Client: The target is 3-dehydroquinate synthase: MAADERENGQRALLNLGHTFGHAIEAHMGYGNWLHGEAIAAGMVMAARTAERLGQFQAQETDRIIALFLRAGLPVHGPEAMSAEMYLPHMMRDKKVLAGELRLVLPLSIGRSEVRGSVAHDMVLAAINDCQQS

The starting design is an 83-residue minibinder: DDDDDDDSSEEAEEAKKEMREFFKEMEELIDNGEFEEADEVFSKYPEFAVYFLGFDEEFLEELLEEMRRNLRRILDRYRKYRQ

Predicted starting complex, target first:
Amino acid sequence: MAADERENGQRALLNLGHTFGHAIEAHMGYGNWLHGEAIAAGMVMAARTAERLGQFQAQETDRIIALFLRAGLPVHGPEAMSAEMYLPHMMRDKKVLAGELRLVLPLSIGRSEVRGSVAHDMVLAAINDCQQS
Amino acid sequence: DDDDDDDSSEEAEEAKKEMREFFKEMEELIDNGEFEEADEVFSKYPEFAVYFLGFDEEFLEELLEEMRRNLRRILDRYRKYRQ
């Protein structure tokens, strides 16, 4: 029962991208980005963060991006939302420890974990990787 | 004929059925004016799409084409309800 929190794969995948996606929804305002759109962009941002942390391969992120484009989903954050605008929303998500974020990040396609102590500059860089030029 | 993966045709049909039920649920909720609930269902769509990476490319292409078409229709309906 208490061990249920270790439910791998399915539970972790459902949370993947949510911290980034919630920030998009909160910043852009009700009705401008749908949950599924925000989660898709957020999953790409989580994947880019995991790459920069050395736990996820860029090839796998490219597979996710190609898939989402073919599925009709966005893979970039909103043009109006700079990376700095994400942090206030992400910090409110109670994923904060000593000013550093705890994020659900992928280990491989279909497998994720909660990664602690993710530095803000790492997250900002990953979000910038996902902005349109 | 290259049939390495014809054992997956049953899984492919199940995936199509799940995909169609997903969009049917979203459309029913939207038709009833339950946009928050529909959006909650939609929040699972990216995860749902990721499951299909395990399928062979010909099936994946077919499935994604149908998913994109259904999604476009759903998003057009949401656009009408934005205020």
């Amino acid at each position: 029962m208490a061990a249920d929190e270790r439910e791998n794969g399915q539970r972790a995948l459902l949370n993947l991208g949510h911290t980034f996606g919630h920030a998009i929804e909160a910043h852009m305002g009700y009705g401008n980005w749908l949950h599924g759109e925000a989660i898709a962009a957020g999953m790409v941002m989580a994947a880019r963060t995991a790459e920069r942390l050395g736990q996820f391969q860029a090839q796998e992120t490219d597979r996710i991006i190609a898939l989402f484009l073919r599925a009709g989903l966005p893979v970039h954050g909103p043009e109006a939302m700079s990376a700095e605008m994400y942090l206030p929303h992400m910090m409110r998500d109670k994923k904060v420890l000593a000013g550093e974020l705890r994020l659900v990040l992928p280990l491989s396609i279909g497998r994720s974990e909660v990664r602690g102590s993710v530095a803000h500059d790492m997250v900002l860089a990953a979000i910038n990787d996902c902005q349109q030029s | 004929d290259d049939d390495d993966d014809d054992d997956s045709s049953e899984e492919a049909e199940e995936a199509k059925k799940e995909m169609r039920e997903f969009f049917k649920e979203m459309e029913e909720l939207i038709d009833n004016g339950e946009f928050e609930e529909a959006d909650e269902v939609f929040s699972k769509y990216p995860e749902f799409a990721v499951y299909f990476l395990g399928f062979d490319e010909e099936f994946l292409e077919e499935l994604l084409e149908e998913m994109r078409r259904n999604l476009r229709r759903i998003l057009d309906r949401y656009r009408k309800y934005r205020q």

Where do they meet?

Consultant: The binder's second and third helices cover a hydrophobic patch around target L67, F68, A71 and L73, bordered by target L34 to E37, L13 and R70. All structures and binding outcomes here are computed predictions, not measurements.

Client: The first candidate combines F42N, P46I and L64Q. What do these edits replace?

Consultant: In helix 2, binder F42 touches target L34, G36, E37 and L73, while P46 nestles among target G36, I39, A40, F68 and L73. In helix 3, L64 meets target L67, R70 and A71. The calculation strongly disfavors the candidate. N42 loses steady contact, I46 keeps some packing, and Q64 hydrogen-bonds to target R70. Lost hydrophobic coverage probably matters, though no edit is isolated.

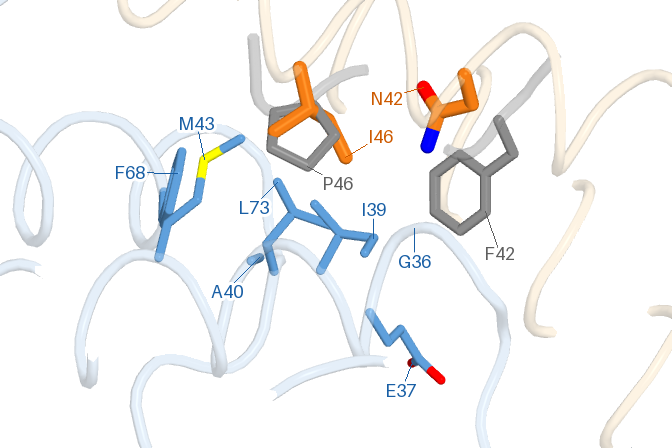
P46I and F42N near target G36, F68 and L73, with old side chains gray, new ones orange and target residues blue. Here and below, any dashes link polar atoms that lie close in one sampled model; the discussion ignores those that don't recur across predictions.

Client: What about S43G?

Consultant: Binder S43, in helix 2, rests against target H35. The edit is favored by the calculation and gives us the current lead. Glycine only grazes target H35, G36 and I39; removing the side chain may let the helix settle more comfortably.

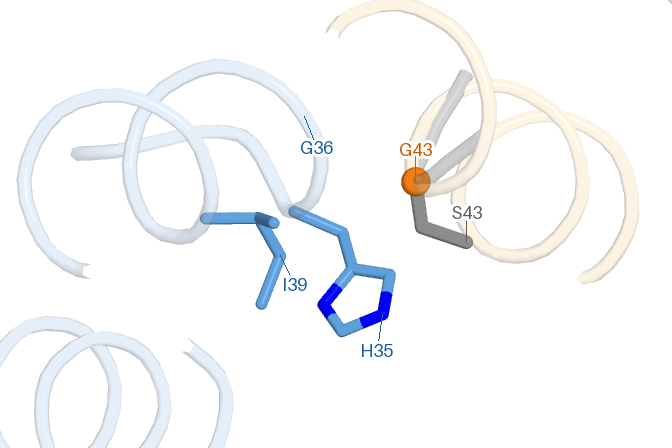
S43G beside target H35, G36 and I39.

Client: And G54T on that background?

Consultant: Binder G54 lies in a loop, without steady target contact. Threonine is strongly disfavored, and no reliable docking arrangement emerges. Contacts don't explain this; perhaps the turn needs backbone angles that glycine adopts easily.

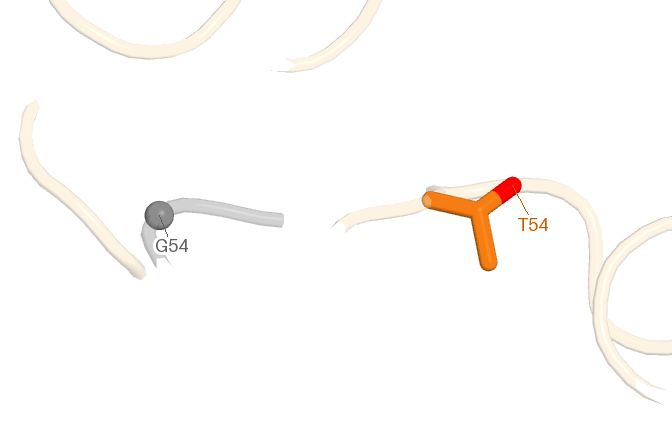
G54T laid onto the earlier design's pose, with no target residue close enough to draw.

Client: How does D39H fare?

Consultant: Binder D39, in helix 2, touches target L34 and hydrogen-bonds to the target's H35 backbone, close to the like charge of target E25. The calculation heavily disfavors the edit. Histidine makes no lasting contact, and the binder shifts. The backbone bond may be worth more than relief from repulsion.

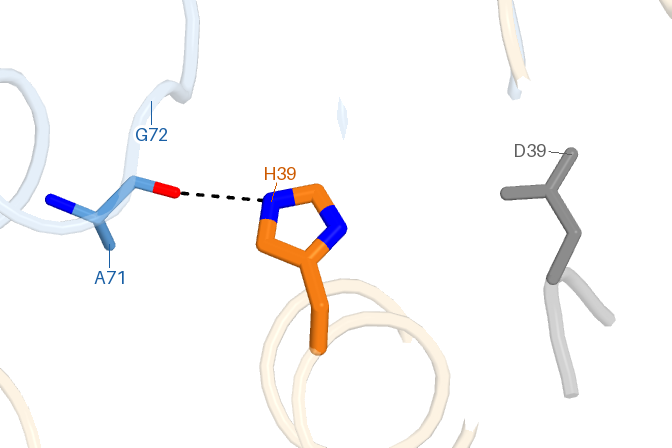
D39H with target A71 and G72, the old binder laid onto the new pose.

Client: What happens with L71N?

Consultant: Binder L71, in helix 3, lies against target G72. This candidate is strongly disfavored. Asparagine hydrogen-bonds to the target's A71 backbone, but binder Y45 loses its bond there and its nearby packing. A polar group seems a poor substitute for leucine's hydrophobic surface.

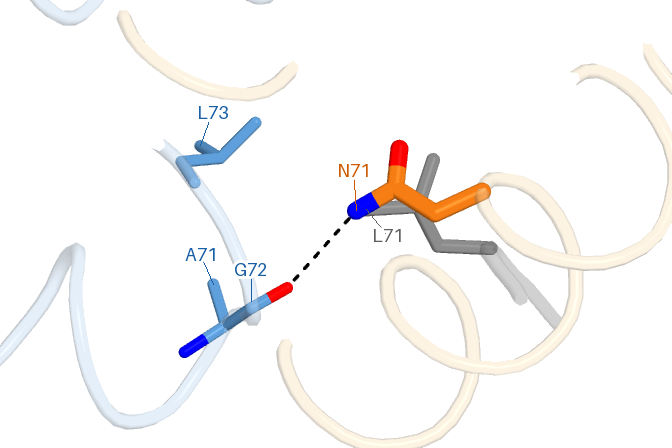
L71N beside target A71, G72 and L73.

Client: Suppose D7R, E47R and Y78R come together?

Consultant: Binder D7, in a loop, has no steady partner; E47, in helix 2, brushes target L13 and L14; Y78, in helix 3, touches target L34. The calculation favors the trio, which joins G43 in the current lead. R47 hydrogen-bonds to the backbone of target L14 and L16 and lies against target N15, I39 and M43. R78 keeps its predecessor's contact, adding a salt bridge to target E37 and a backbone bond to target N32. R7 merely skims target I109 and G110. Arginine's reach and hydrogen-bond donors plausibly help at 47 and 78, but the credit is shared.

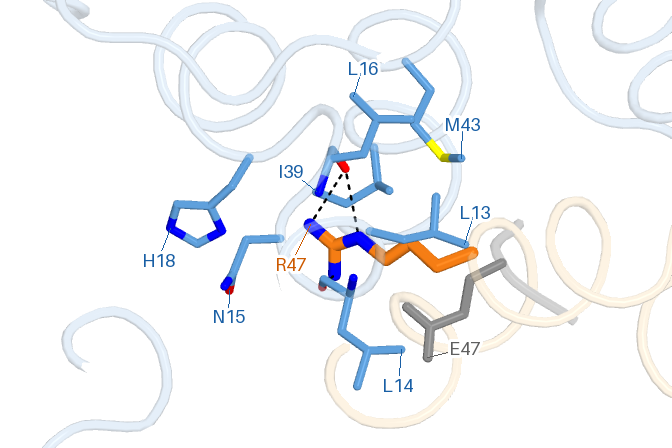
E47R among target L14, N15, L16, I39 and M43.

Client: What of D39E, G43S and Y51Q?

Consultant: Binder D39 now bonds to the backbone of target H35 and G36, G43 sits lightly beside them, and Y51, in helix 2, touches target L13. The set is disfavored by the calculation. E39 lacks those bonds, S43 presses on target H35, and Q51 disengages. Glutamate preserves the charge but may be too long for this geometry.

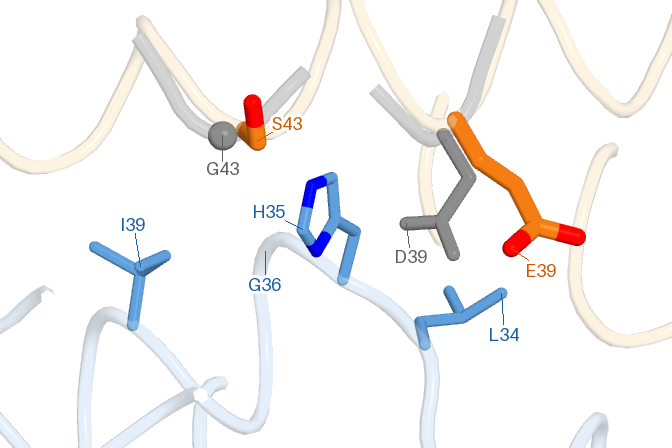
D39E and G43S near target L34, H35 and G36.

Client: Does L75K change anything?

Consultant: Binder L75, in helix 3, contacts target L34. The calculation is essentially indifferent, so the current lead stays. Lysine keeps that contact and adds a salt bridge to target E37. Its carbon chain probably stands in for leucine, while the bridge may add little because binder R78 already pairs with that glutamate.

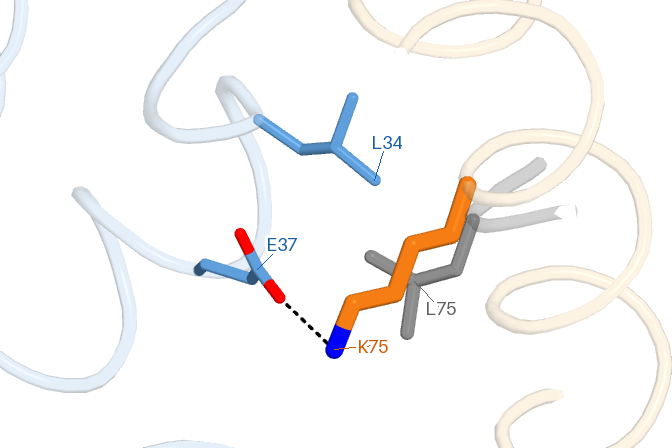
L75K beside target L34 and E37.

Client: And L64I?

Consultant: Binder L64 sits against target L67 and A71. The edit is neither favored nor disfavored, and isn't kept. Isoleucine touches target L67 and R70, suggesting that a similarly sized hydrophobic residue serves about equally well.

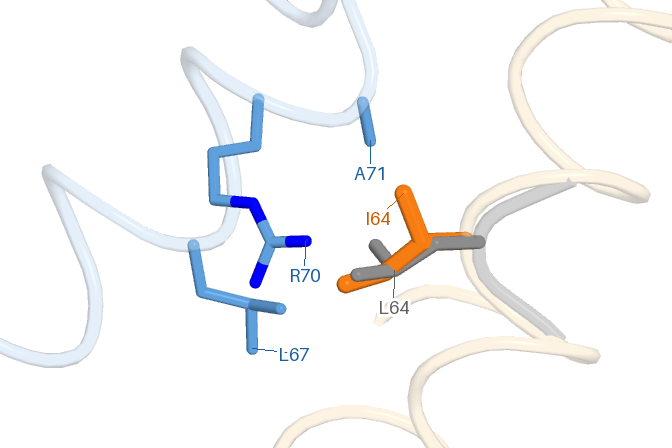
L64I near target L67, R70 and A71.

Client: How about L64M, I74L and R78F?

Consultant: Along binder helix 3, L64 covers target L67 and A71, I74 meets target L34, and R78 bonds to target N32 and E37. The calculation disfavors this candidate. The pose moves, M64 retains its packing, L74 loses contact, and F78 touches only target L34. Losing arginine's polar bonds is one plausible cause among the three edits.

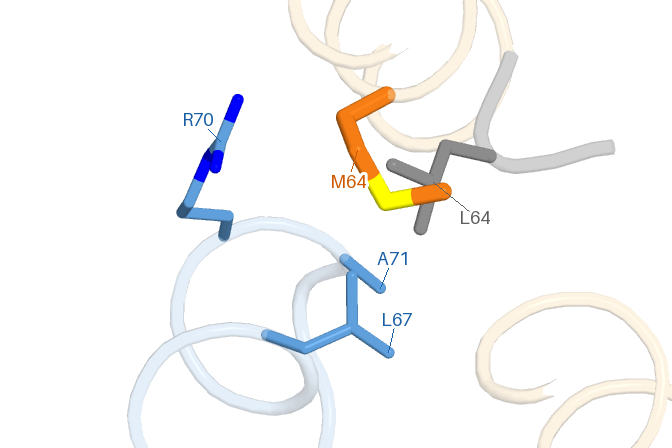
L64M with target L67, R70 and A71.

Client: What do R47K, E57P and E62F do?

Consultant: Binder R47 bonds to the backbone of target L14 and L16, whereas E57 and E62, in helix 3, have no stable target partners. Together the edits are disfavored. K47 only touches target L14, and P57 and F62 stay unengaged. Lysine apparently cannot reproduce arginine's spread of donors, although proline could also disturb the helix.

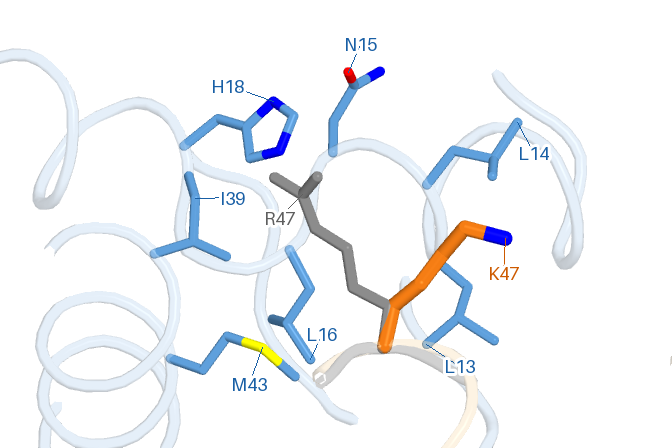
R47K near target L14, N15, L16 and M43.

Client: And D39K, R47L and F48M?

Consultant: Binder D39 and R47 both hold the target's backbone, and neighboring F48 leans on target L14. The calculation strongly disfavors the combination. K39 touches only target L34, and M48 has no steady contact. L47 fits against target L14, L16, H18 and M43, but its side chain cannot hydrogen-bond. Packing seemingly fails to replace the polar anchors.

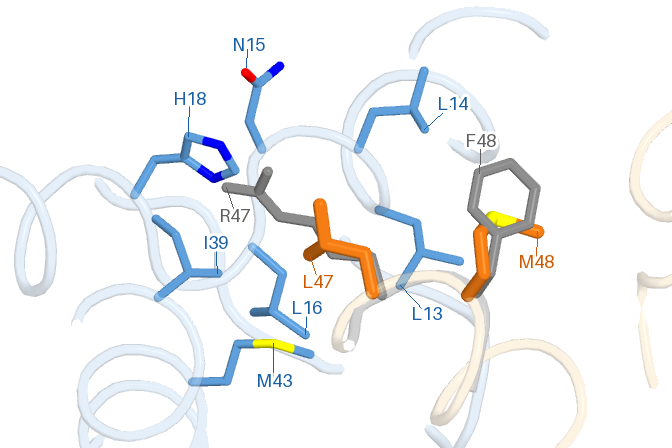
R47L and F48M near target L14, L16, H18 and M43.

Client: Where do E61R, I74V and L75I land?

Consultant: In helix 3, binder E61 forms a salt bridge with target R70, while I74 and L75 touch target L34. This set is disfavored by a wide margin. R61 loses the bridge, V74 keeps its contact, and I75 hardly reaches. Reversing a charge opposite arginine is a likely cost, possibly compounded by looser packing.

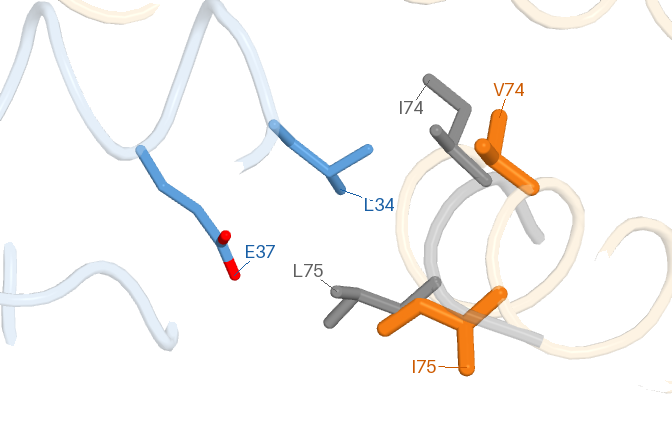
L75I and I74V near target L34 and E37.

Client: What about E18R, E40P and F48K?

Consultant: Binder E18, in helix 1, pairs with target R11; E40, in helix 2, grazes target H35; F48 touches target L14. The candidate is disfavored by the calculation. R18 and K48 lose those contacts, P40 remains marginal, and binder D39 loses its bond to target G36. The missing salt bridge, lost packing or helix strain from proline could each contribute.

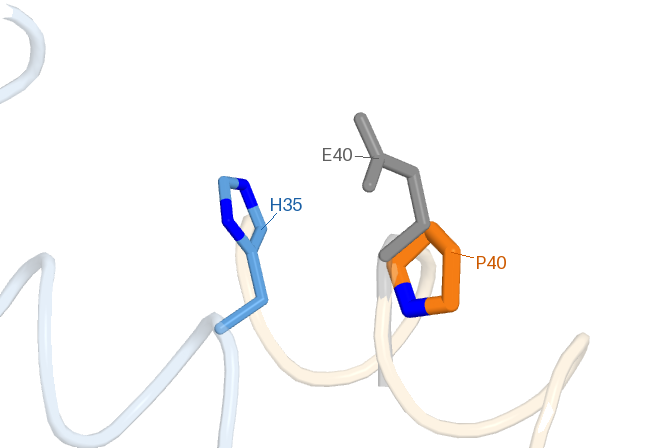
E40P beside target H35.

Client: How does Y51F compare?

Consultant: Binder Y51 rests on target L13. The calculation rates the candidate about level with the current lead, which stands. Phenylalanine keeps that contact and adds target Q10, so the hydroxyl appears dispensable.

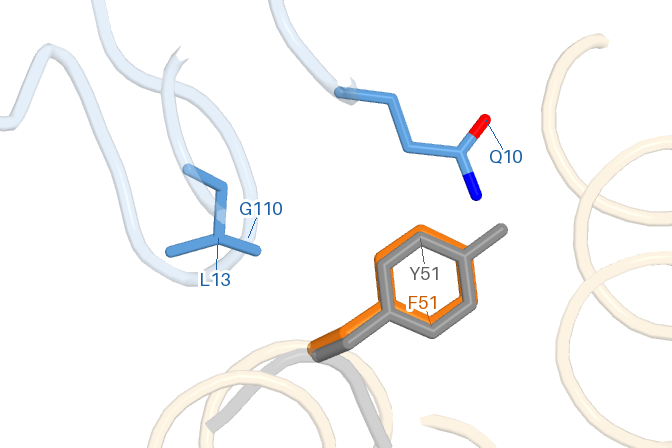
Y51F near target Q10, L13 and G110.

Client: And R47H, Y51M and R68W?

Consultant: Binder R47 bonds to target L14 and L16, and Y51 covers target L13. R68, in helix 3, bonds to the target's R70 backbone and touches target A71. These edits are heavily disfavored. H47 keeps the bond to target L16 but loses the other, while M51 and W68 make only glancing contact. Weakening several attachment points at once probably explains it.

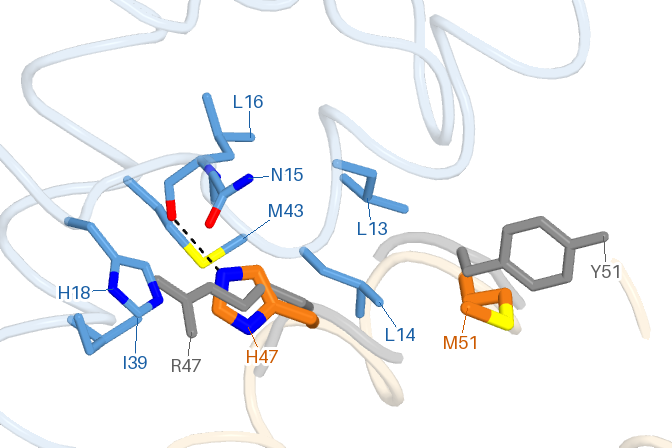
R47H and Y51M near target L13, L14, L16 and M43.

Client: What follows from A49M?

Consultant: Binder A49, in helix 2, touches target L67. The calculation disfavors methionine, even though it also reaches target F68, A71 and L73. Elsewhere, binder D39 loses a backbone bond, and binder L71 and R78 lose some packing. The added bulk may wedge the surfaces apart.

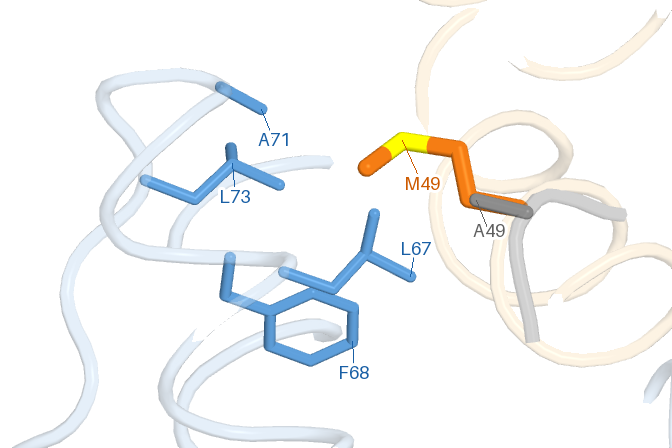
A49M among target L67, F68, A71 and L73.

Client: And P46L?

Consultant: In the current lead, binder P46 fits against target M43, F68 and L73. Leucine is strongly disfavored by the calculation. It keeps those partners and adds target A40, but binder F42 leaves target G36 and binder A49 leaves target L67. Proline's compact shape or backbone geometry may position its neighbors, consistent with the earlier candidate containing P46I.

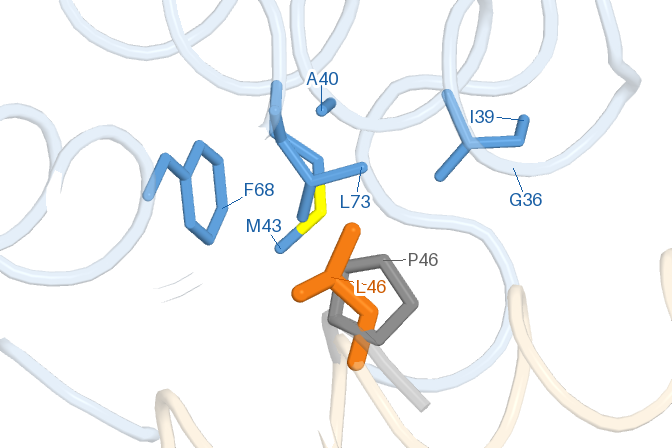
P46L among target A40, M43, F68 and L73.

Client: Which design comes out best overall?

Consultant: The one carrying D7R, S43G, E47R and Y78R. It is favored over the start, and its interface is predicted with confidence. Its sequence is: DDDDDDRSSEEAEEAKKEMREFFKEMEELIDNGEFEEADEVFGKYPRFAVYFLGFDEEFLEELLEEMRRNLRRILDRRRKYRQ

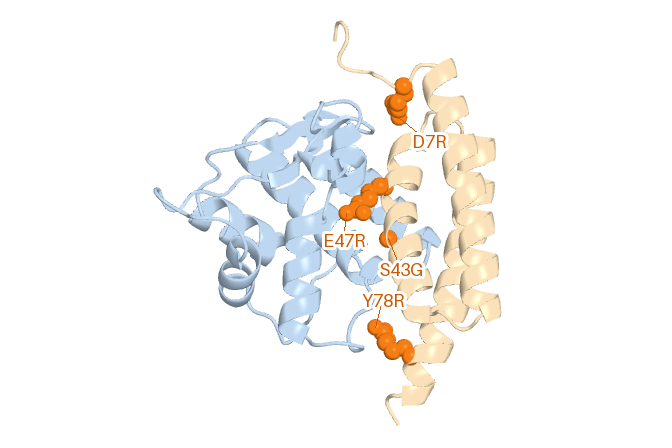
The final complex, with the target pale blue, the binder pale orange and side chains that differ from the start as orange spheres.

Client: So what does this target want from a binder?

Consultant: The predictions favor a closely fitted hydrophobic center with polar anchors around it. On binder helix 2, that means compact G43, P46 and A49, each supported by a single edit, with F42 and V50 packing alongside. On helix 3, they favor leucine over asparagine at 71 and accept leucine or isoleucine at 64.

Around that center, they favor binder D39 and R47 bonding to the target's backbone, R78 reaching target N32 and E37, and E61 facing target R70. Binder E18, F48 and R68 may help too, although most evidence for these outer contacts comes from combined edits. Position 51 accepts tyrosine or phenylalanine, and 75 accepts leucine or lysine.

The predictions argue against adding bulk at binder 46 or 49, replacing the loop glycine at 54 with threonine, or giving up backbone hydrogen bonds. Keeping an anchor's charge may not preserve its geometry, and extra contacts alone need not improve predicted binding.